# Mutating an antibody Fv against a TPR domain-containing protein

The target was the ancillary SecYEG translocon subunit/cell division coordinator CpoB TPR domain-containing protein from Nitrosomonadales, possibly just one domain of it.

Target sequence: MSAIASLQLANILAEEKNYEAALKLLEAPHDAGFEGLFSDLKGDVLVALGKKAEAKTAYENALLKLDMDGKYRSLTQQKLEALG

Starting antibody Fv: VH: QVQLTESGPGLVAPSQSLSITCTVSGFSHKYDADHWVRQPPGKGLEWLVVILFDDATFYNSALKSRLSISKDNSKSQVFLKMNSLQTDDTAMYYCARYDDDMYWGQGTTLTVSS VL: DIELTQSPATLSVTPGDSVSLSCRASQSVSSDLHWYQQKSHESPRLLIKYASELESGIPSRFSGSGSGTDFTLSINSVETEDFGMYFCQQDYGARLTFGGGTKLEIK

Predicted starting complex, target first:
């Protein structure tokens, strides 16, 4: 399954509140070039689970891996800051 | 610091319903989750249900048909209801809040006896 | 559901012995595995969080290790106050499960 397809499926699972399945998919091996996007979505799932400290770690990893001039990096930064 | 106190009926007859209230006080963050866990005398802990900060709920599959959870944020209260009680529902009932760490109440005893 | 299997069911030791308690998950829980102590008529007391992080106020003779499916709680030089029940608990997703427990008792 391509990394893009995995991200799409993980997002659908998270929208359905199937957080365990979403996390397993996001933690499965994937193309290293997508780690930033996987970590960002993992942060969102962890927030939904109320796991603030783990979500913080996931967003921080996402910021390390996301393109500095990409749209997603700005959103990830805002989400990390909202955690306090 | 989060503190939790359970209050419930103590003794109920078989086939009736249980209602237990958990009152939560102290510091709590936005992203919390509230659980109910029970422990029959001399046995292990059994997770029952969770309500997340966004009101999503998840139930122990074996007990789902008999359980409900709700909360009233204005009163800092979480409610457990369990229907069709039987004698093997006799247990200590705990509420617990996950807020960076897991905080447990002291528990309240339910005895189901005719 | 993720099942947690604890072994042994009972561990009989003399104070001063060092012991290890096992918890095995039916599927990976990453490091979302926590250890509790429970004495008679008390609420569970958190000892180790996230497999290996010692909770504040817990003696350093307690330690935890493992990730994925296999986890260990170790007590170096058991003291008389350590006798009681020990549970593992996972919270990988929204659903919690508990192991069946290991009873640590005096030999």
């Amino acid at each position: 399954m391509s990394a893009i397809a995995s991200l799409q499926l993980a997002n659908i699972l998270a929208e359905e509140k199937n957080y365990e399945a979403a996390l397993k998919l996001l933690e499965a091996p994937h193309d290293a070039g997508f780690e930033g996007l996987f970590s960002d979505l993992k942060g969102d799932v962890l927030v939904a689970l109320g796991k603030k400290a783990e979500a913080k770690t996931a967003y921080e990893n996402a910021l390390l891996k996301l393109d500095m001039d990409g749209k997603y990096r700005s959103l990830t930064q805002q989400k990390l800051e909202a955690l306090g | 610091q989060v503190q939790l106190t359970e209050s419930g009926p103590g003794l109920v007859a078989p086939s009736q319903s249980l209602s237990i209230t958990c009152t939560v006080s102290g510091f709590s963050h936005k992203y919390d989750a509230d659980h109910w866990v029970r422990q029959p005398p001399g046995k292990g802990l059994e997770w029952l249900v969770v309500i997340l900060f966004d009101d999503a709920t998840f139930y122990n599959s074996a007990l789902k048909s008999r359980l409900s959870i709700s909360k009233d944020n204005s009163k800092s209260q979480v409610f457990l209801k369990m229907n069709s009680l039987q004698t093997d529902d006799t247990a200590m009932y705990y509420c617990a809040r996950y807020d960076d760490d897991m905080y447990w109440g002291q528990g309240t005893t339910l005895t189901v006896s005719s | 559901d993720i099942e947690l299997t604890q072994s042994p069911a009972t561990l009989s030791v003399t104070p001063g012995d060092s012991v290890s308690l096992s918890c095995r998950a039916s599927q990976s829980v990453s490091s979302d595995l926590h250890w509790y102590q429970q004495k008679s008529h008390e609420s569970p007391r958190l000892l180790i969080k996230y497999a290996s992080e010692l909770e504040s106020g817990i003696p350093s003779r307690f330690s935890g290790s493992g990730s994925g499916t296999d986890f260990t709680l170790s007590i170096n030089s058991v003291e008389t106050e350590d006798f009681g029940m020990y549970f593992c608990q996972q919270d990988y997703g929204a659903r919690l499960t508990f192991g069946g427990g290991t009873k640590l008792e005096i030999k």

The site combined nonpolar helix residues (V47, A48, L49, L83) with the loop residues K17, G50 and K51 and several nearby glutamates. The heavy chain covered most of the nonpolar surface, along with K17 and Y19, while the light chain met E20, K24, E27, K51 and E54.

All structures and binding changes here were computed, not measured. Each variant was built on and compared with the best design so far, called the template. Numbering is sequential along each chain, and residues labelled heavy or light are the antibody's, while unlabelled ones are the target's.

## Heavy F58I

Heavy F58, in CDR-H2, lay against K17 and Y19. Isoleucine was predicted to be probably worse, and the template stayed. The variant could not be placed reliably, so whether the missing ring mattered was unclear.

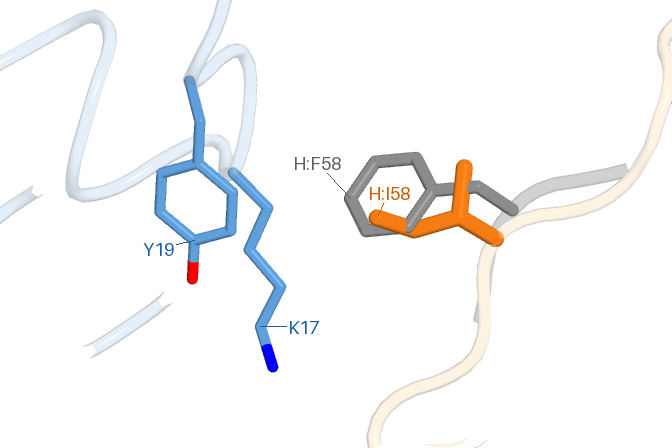
Heavy F58I beside K17 and Y19, with the variant laid onto the earlier pose, the old side chain gray, the new one orange and target residues blue. Dashes in these pictures mark polar contacts in a single prediction; some don't hold up in repeat predictions, and the text doesn't count them.

## Heavy D32H, heavy Y98M and light R95K

Heavy Y98, in CDR-H3, rested on G50 and K51, while heavy D32 and light R95 had no lasting contact. This variant was predicted to bind better and became the template.

Heavy M98 kept the same partners, heavy H32 grazed G50 and light K95 stayed clear. Heavy F53 left V47, but heavy D100 gained packing on K52 and hydrogen bonds to the backbone of G50 and K52. A flexible methionine may have let CDR-H3 settle closer, though no mutation could be credited alone.

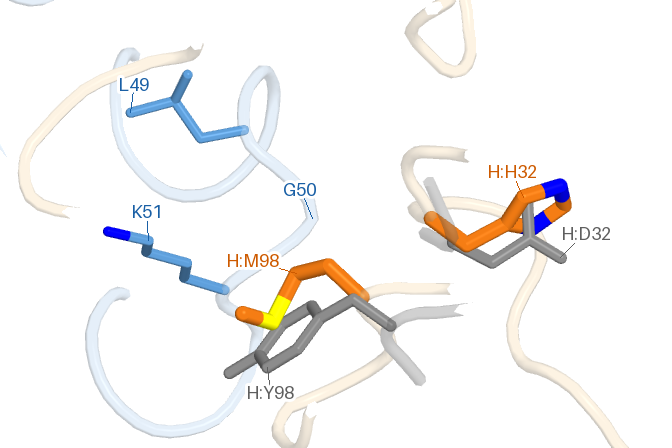
Heavy Y98M and D32H with L49, G50 and K51.

## Heavy H29F, heavy L52T and light D91S

Heavy H29 leaned on K52 and heavy L52 on Y19. Light D91 held K51 through a salt bridge and a backbone hydrogen bond. Predicted binding was reduced, and the mutations were dropped. No dependable pose emerged, but serine cannot form a salt bridge and threonine offers less nonpolar surface than leucine, so either may have contributed.

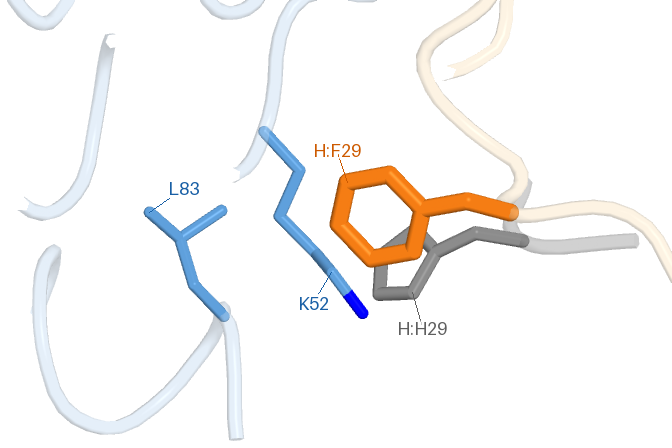
Heavy H29F with K52 and L83.

## Heavy Y31G, heavy D100N and light Q27E

Heavy Y31 covered V47 and L83, heavy D100 hydrogen-bonded to the backbone of G50, K52 and A53, and light Q27 bonded to E20. The variant scored far below the template in the prediction and was discarded.

Its placement was uncertain, but each mutation had a plausible cost. Glycine removed the ring from a nonpolar patch, asparagine weakened an acceptor for backbone NH groups, and glutamate put a negative charge near E20.

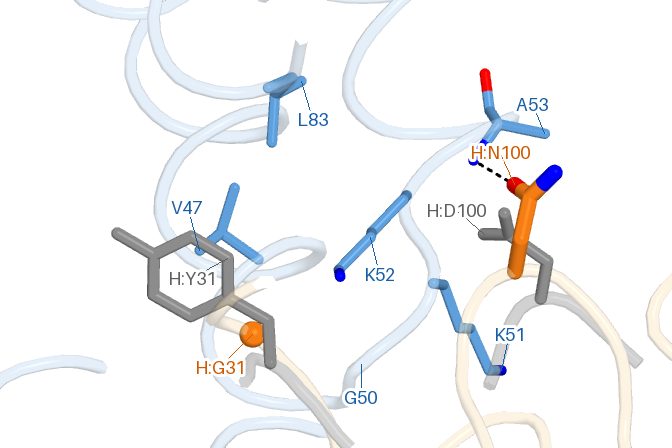
Heavy D100N and Y31G with V47, G50, K51, K52, A53 and L83.

## Heavy F53V

Heavy F53, in CDR-H2, no longer touched the target consistently. Valine came out ahead in the prediction and was carried forward.

It made no lasting contact either. Heavy L52 gained packing on L49 and light Y50 a hydrogen bond to E54, while heavy D54 lost its salt bridge to K17 and heavy D100 lost some of its hold. These mixed changes did not explain the gain, although a smaller side chain may have eased the loop's fit.

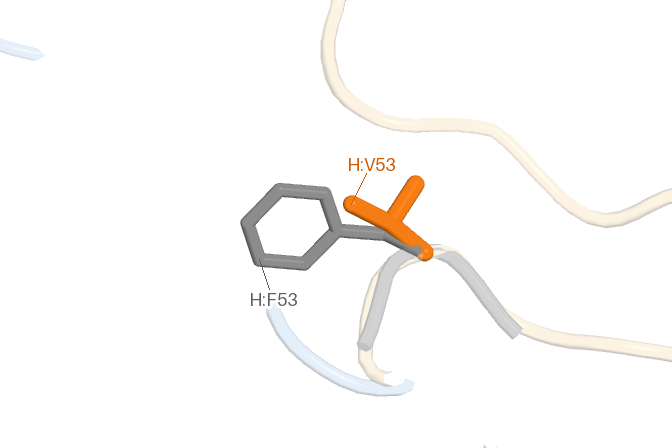
Heavy F53V, with no target residue close enough to be drawn.

## Heavy H29D, heavy D99Q and light D32Y

Heavy H29 rested on K52, and heavy D99 had no regular partner. Light D32, in CDR-L1, formed a salt bridge with K51 but sat near the like charge of E54. The combination was computed to be strongly unfavorable and was not kept.

Heavy D29 found no stable partner, heavy Q99 only brushed G50, and heavy L52 left L49. Light Y32 lay against K51 and E54. Removing two aspartates near a lysine-rich stretch may have been costly.

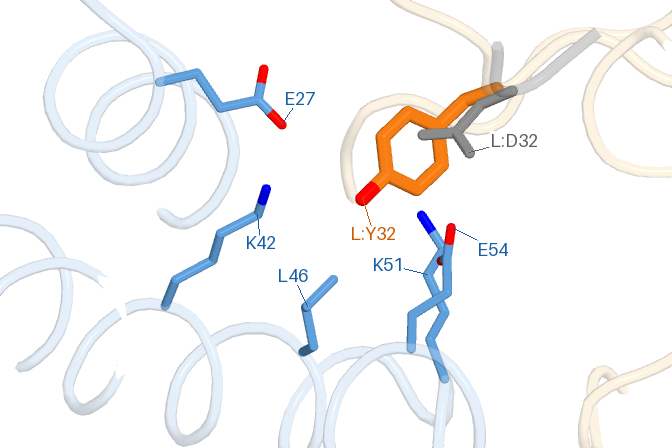
Light D32Y with E27, K42, L46, K51 and E54.

## Heavy H29D, heavy A56S and light D32Y

The same mutations at heavy H29 (on K52) and light D32 (paired with K51) were joined by one at heavy A56, which touched K17. This variant was predicted to bind worse, leaving the template in place.

Heavy D29 now formed a salt bridge with K52, and heavy S56 stayed on K17. Light Y32 packed on K51 and hydrogen-bonded to E54, while light Y50 lost its own bond to E54. The new contacts apparently did not offset the losses, which included the salt bridge to K51.

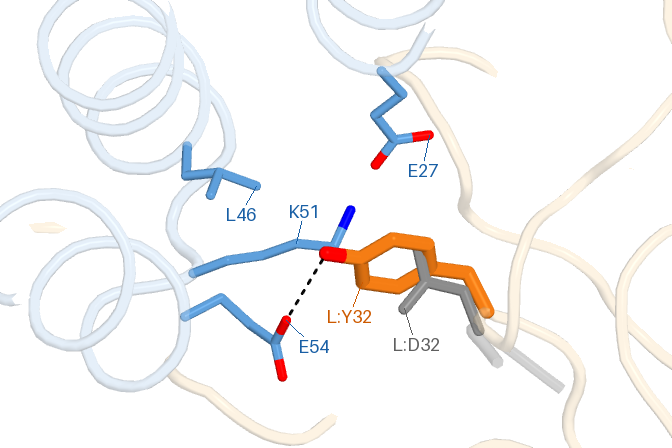
Light D32Y with E27, L46, K51 and E54.

## Heavy H29L, light Y50H and light Y92I

Heavy H29 touched K52, and light Y50 bonded to E54. Light Y92, in CDR-L3, stretched across E20, K24 and E27, hydrogen-bonding to the last. Predicted binding fell sharply, and the variant was set aside. No trustworthy pose was found, but isoleucine has neither tyrosine's broad face nor its hydroxyl, making light Y92I a plausible contributor.

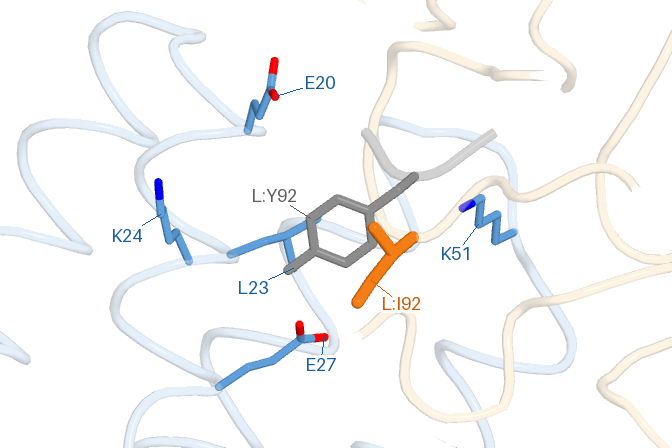
Light Y92I with E20, L23, K24, E27 and K51.

## Heavy Y31N, heavy F58L and heavy D100E

Heavy Y31 packed against V47, K52 and L83, heavy F58 met Y19, and heavy D100 bonded to the backbone of K52 and A53. The variant came out far behind in the prediction and was dropped.

Its binding geometry was unresolved. Asparagine is probably too small and polar to replace the tyrosine, and glutamate, though still acidic, may be too long to make aspartate's backbone bonds.

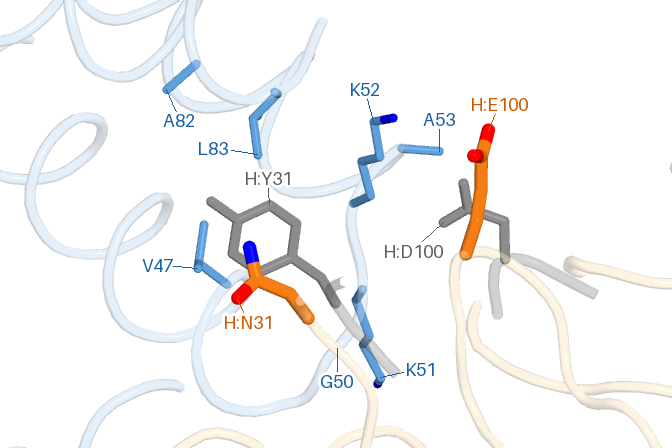
Heavy D100E and Y31N with V47, G50, K51, K52, A53, A82 and L83.

## Heavy H29D, heavy A56S and heavy F58I

Heavy H29 sat on K52, heavy A56 on K17 and heavy F58 on Y19. Predicted binding improved, and this variant became the template.

Heavy D29 paired with K52, and heavy S56 and I58 both lay against K17. Heavy D54 regained its salt bridge to K17, heavy D100 its backbone bond to G50, and heavy V53 reached A48, though some contacts with Y19, L49 and E54 were lost.

Heavy H29D and A56S had been predicted to be unfavorable alongside light D32Y. Here light D32 remained, and having an acid at each of K17, K51 and K52 may have helped. Heavy F58I had looked probably worse alone in the starting design, so its effect may depend on its surroundings.

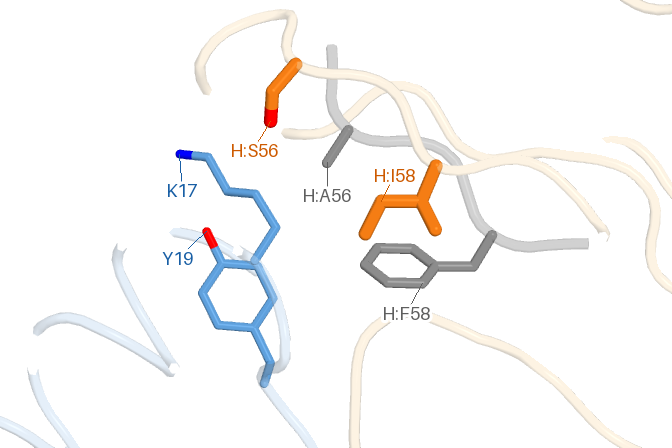
Heavy F58I and A56S with K17 and Y19.

## Heavy M102L, light S31K and light D32Y

Neither heavy M102 nor light S31 had a lasting contact, while light D32 paired with K51. Predicted binding was essentially unchanged, and the template was retained.

Heavy L102 stayed clear, light K31 grazed E54, and light Y32 packed on K51 and bonded to E54. A more welcoming environment for E54 may have balanced the lost salt bridge.

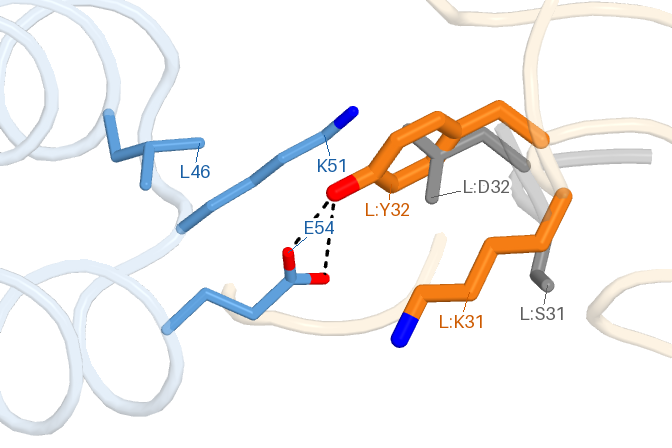
Light D32Y and S31K with L46, K51 and E54.

## Heavy V53Y, heavy I58F and heavy M98Q

Heavy V53 touched A48, heavy I58 touched K17, and heavy M98 rested on G50 and K51. The variant was predicted to bind much worse and was discarded.

The new rings added contacts, heavy Y53 with V47 and heavy F58 with Y19. However, heavy Q98 only skimmed G50 and K51, and heavy D100 lost its bond to G50. A polar residue at heavy 98 or renewed bulk at heavy 53 may have unseated CDR-H3.

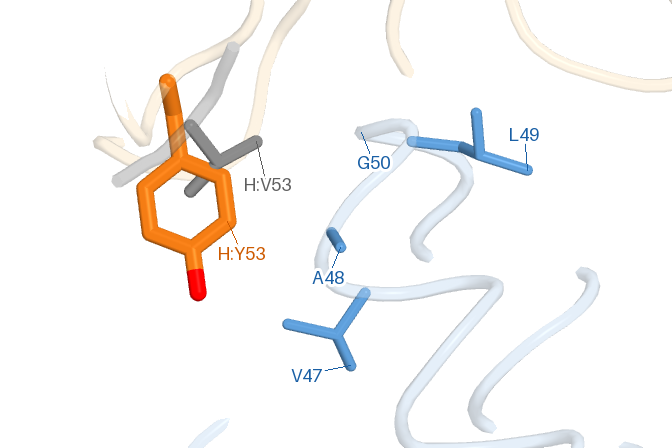
Heavy V53Y with V47, A48, L49 and G50.

## Heavy D101E

Heavy D101, in CDR-H3, had no consistent target contact. Glutamate scored about level with the template in the prediction and was not adopted. It made no contact either, and keeping the charge at such a position probably disturbed little.

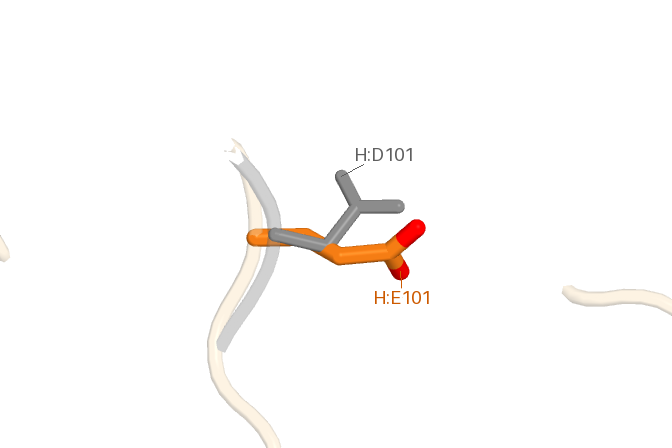
Heavy D101E, with no target residue near enough to be shown.

## Heavy D29N, heavy L52G and light Y50V

Heavy D29 formed the salt bridge with K52, heavy L52 lay against Y19, and light Y50 grazed E54. These mutations were computed to be highly unfavorable together and were dropped.

Heavy N29 hardly reached K52, and neither heavy G52 nor light V50 kept a contact. Losing both a charge pair and nonpolar packing was the likely cost.

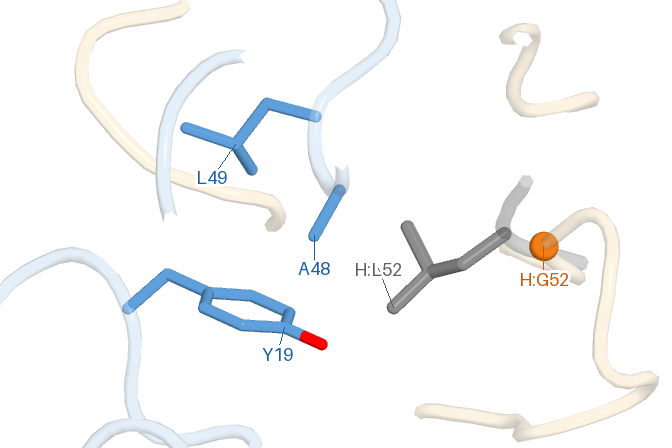
Heavy L52G with Y19, A48 and L49.

## Heavy I58K, light D91T and light G93Y

Heavy I58 rested on K17, light D91 made a backbone hydrogen bond to K51, and light G93 lightly touched Y19, E20 and L49. The prediction put this variant far below the template, which stayed.

It could not be positioned with confidence. Lysine would bring a like charge to K17, threonine would remove an acid near K51, and tyrosine might crowd the space glycine left open.

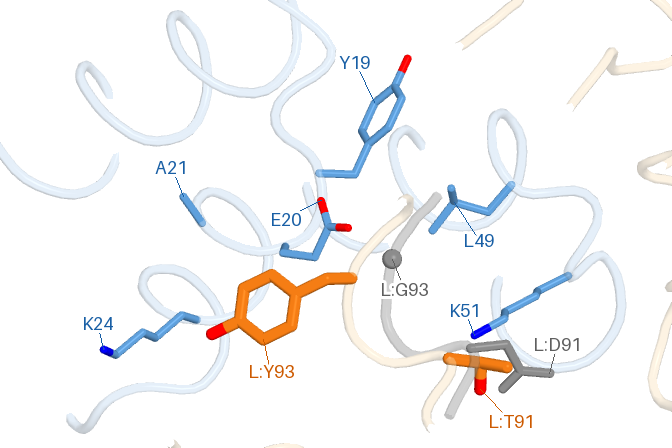
Light G93Y and D91T with Y19, E20, K24, L49 and K51, the variant laid onto the earlier pose.

## Heavy V53I, heavy D100S and light G93P

Heavy V53 met A48, heavy D100 bonded to the backbone of G50, K52 and A53, and light G93 skimmed Y19, E20 and L49. Predicted binding was greatly reduced, and the variant was not kept.

Light P93 gained packing on E20 and L23 and a backbone bond to K51. But heavy I53 lost A48, heavy S100 only brushed K52, and the salt bridge from heavy D54 to K17 disappeared. Losing the aspartate's backbone bonds may have outweighed the new packing.

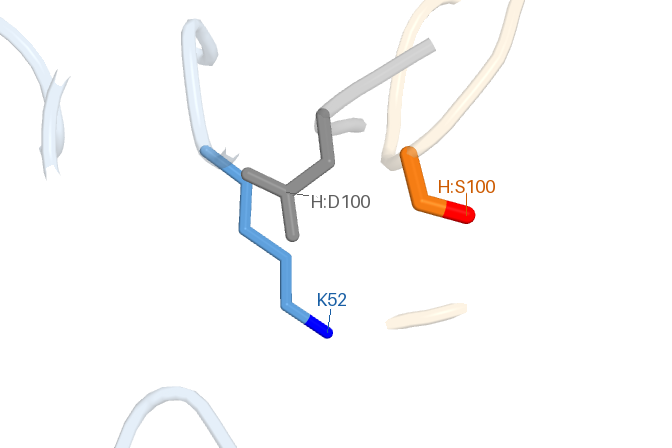
Heavy D100S with K52, the old binder laid onto the new pose.

## What this target wants from a binder

The best design carried heavy H29D, D32H, F53V, A56S, F58I and Y98M, with light R95K. It was predicted to bind far better than the starting antibody, with a confidently modelled interface.

Final antibody Fv: VH: QVQLTESGPGLVAPSQSLSITCTVSGFSDKYHADHWVRQPPGKGLEWLVVILVDDSTIYNSALKSRLSISKDNSKSQVFLKMNSLQTDDTAMYYCARMDDDMYWGQGTTLTVSS VL: DIELTQSPATLSVTPGDSVSLSCRASQSVSSDLHWYQQKSHESPRLLIKYASELESGIPSRFSGSGSGTDFTLSINSVETEDFGMYFCQQDYGAKLTFGGGTKLEIK

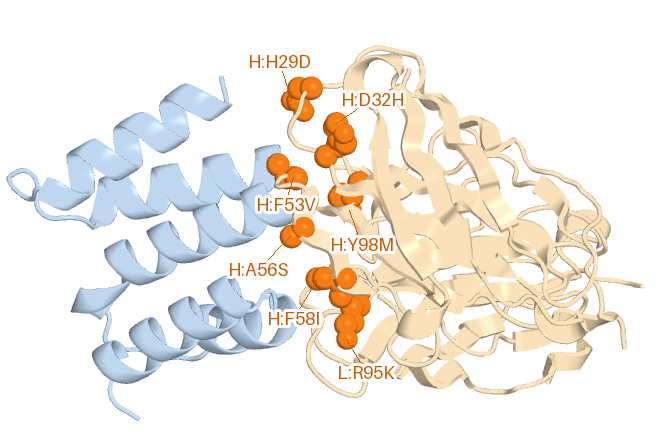
The final complex, with the target pale blue, the binder pale orange and side chains that differ from the start as orange spheres.

The predictions favored acids facing the target's lysines: heavy D29 at K52, heavy D54 at K17 and light D32 at K51, with light D91 nearby. Tyrosine at light 32 at best broke even. They also favored aspartate at heavy 100, bonded to the backbone of G50, K52 and A53. Every variant replacing it fell far behind, though always with other mutations present.

For packing, the predictions favored tyrosine at heavy 31, over V47 and L83, and at light 92, along the helix from E20 to E27. Nonaromatic, nonpolar side chains suited heavy 52 at Y19, heavy 58 at K17 and heavy 98 at G50 and K51. Valine in place of phenylalanine at heavy 53 was the only predicted gain traced to a single mutation.

The predictions argued against shrinking those tyrosines, adding bulk at heavy 53 or light 93, making heavy 52 or 98 polar, and placing like charges beside K17 or E20. Most of these cautions came from combined mutations, so they remain inferences about the individual positions.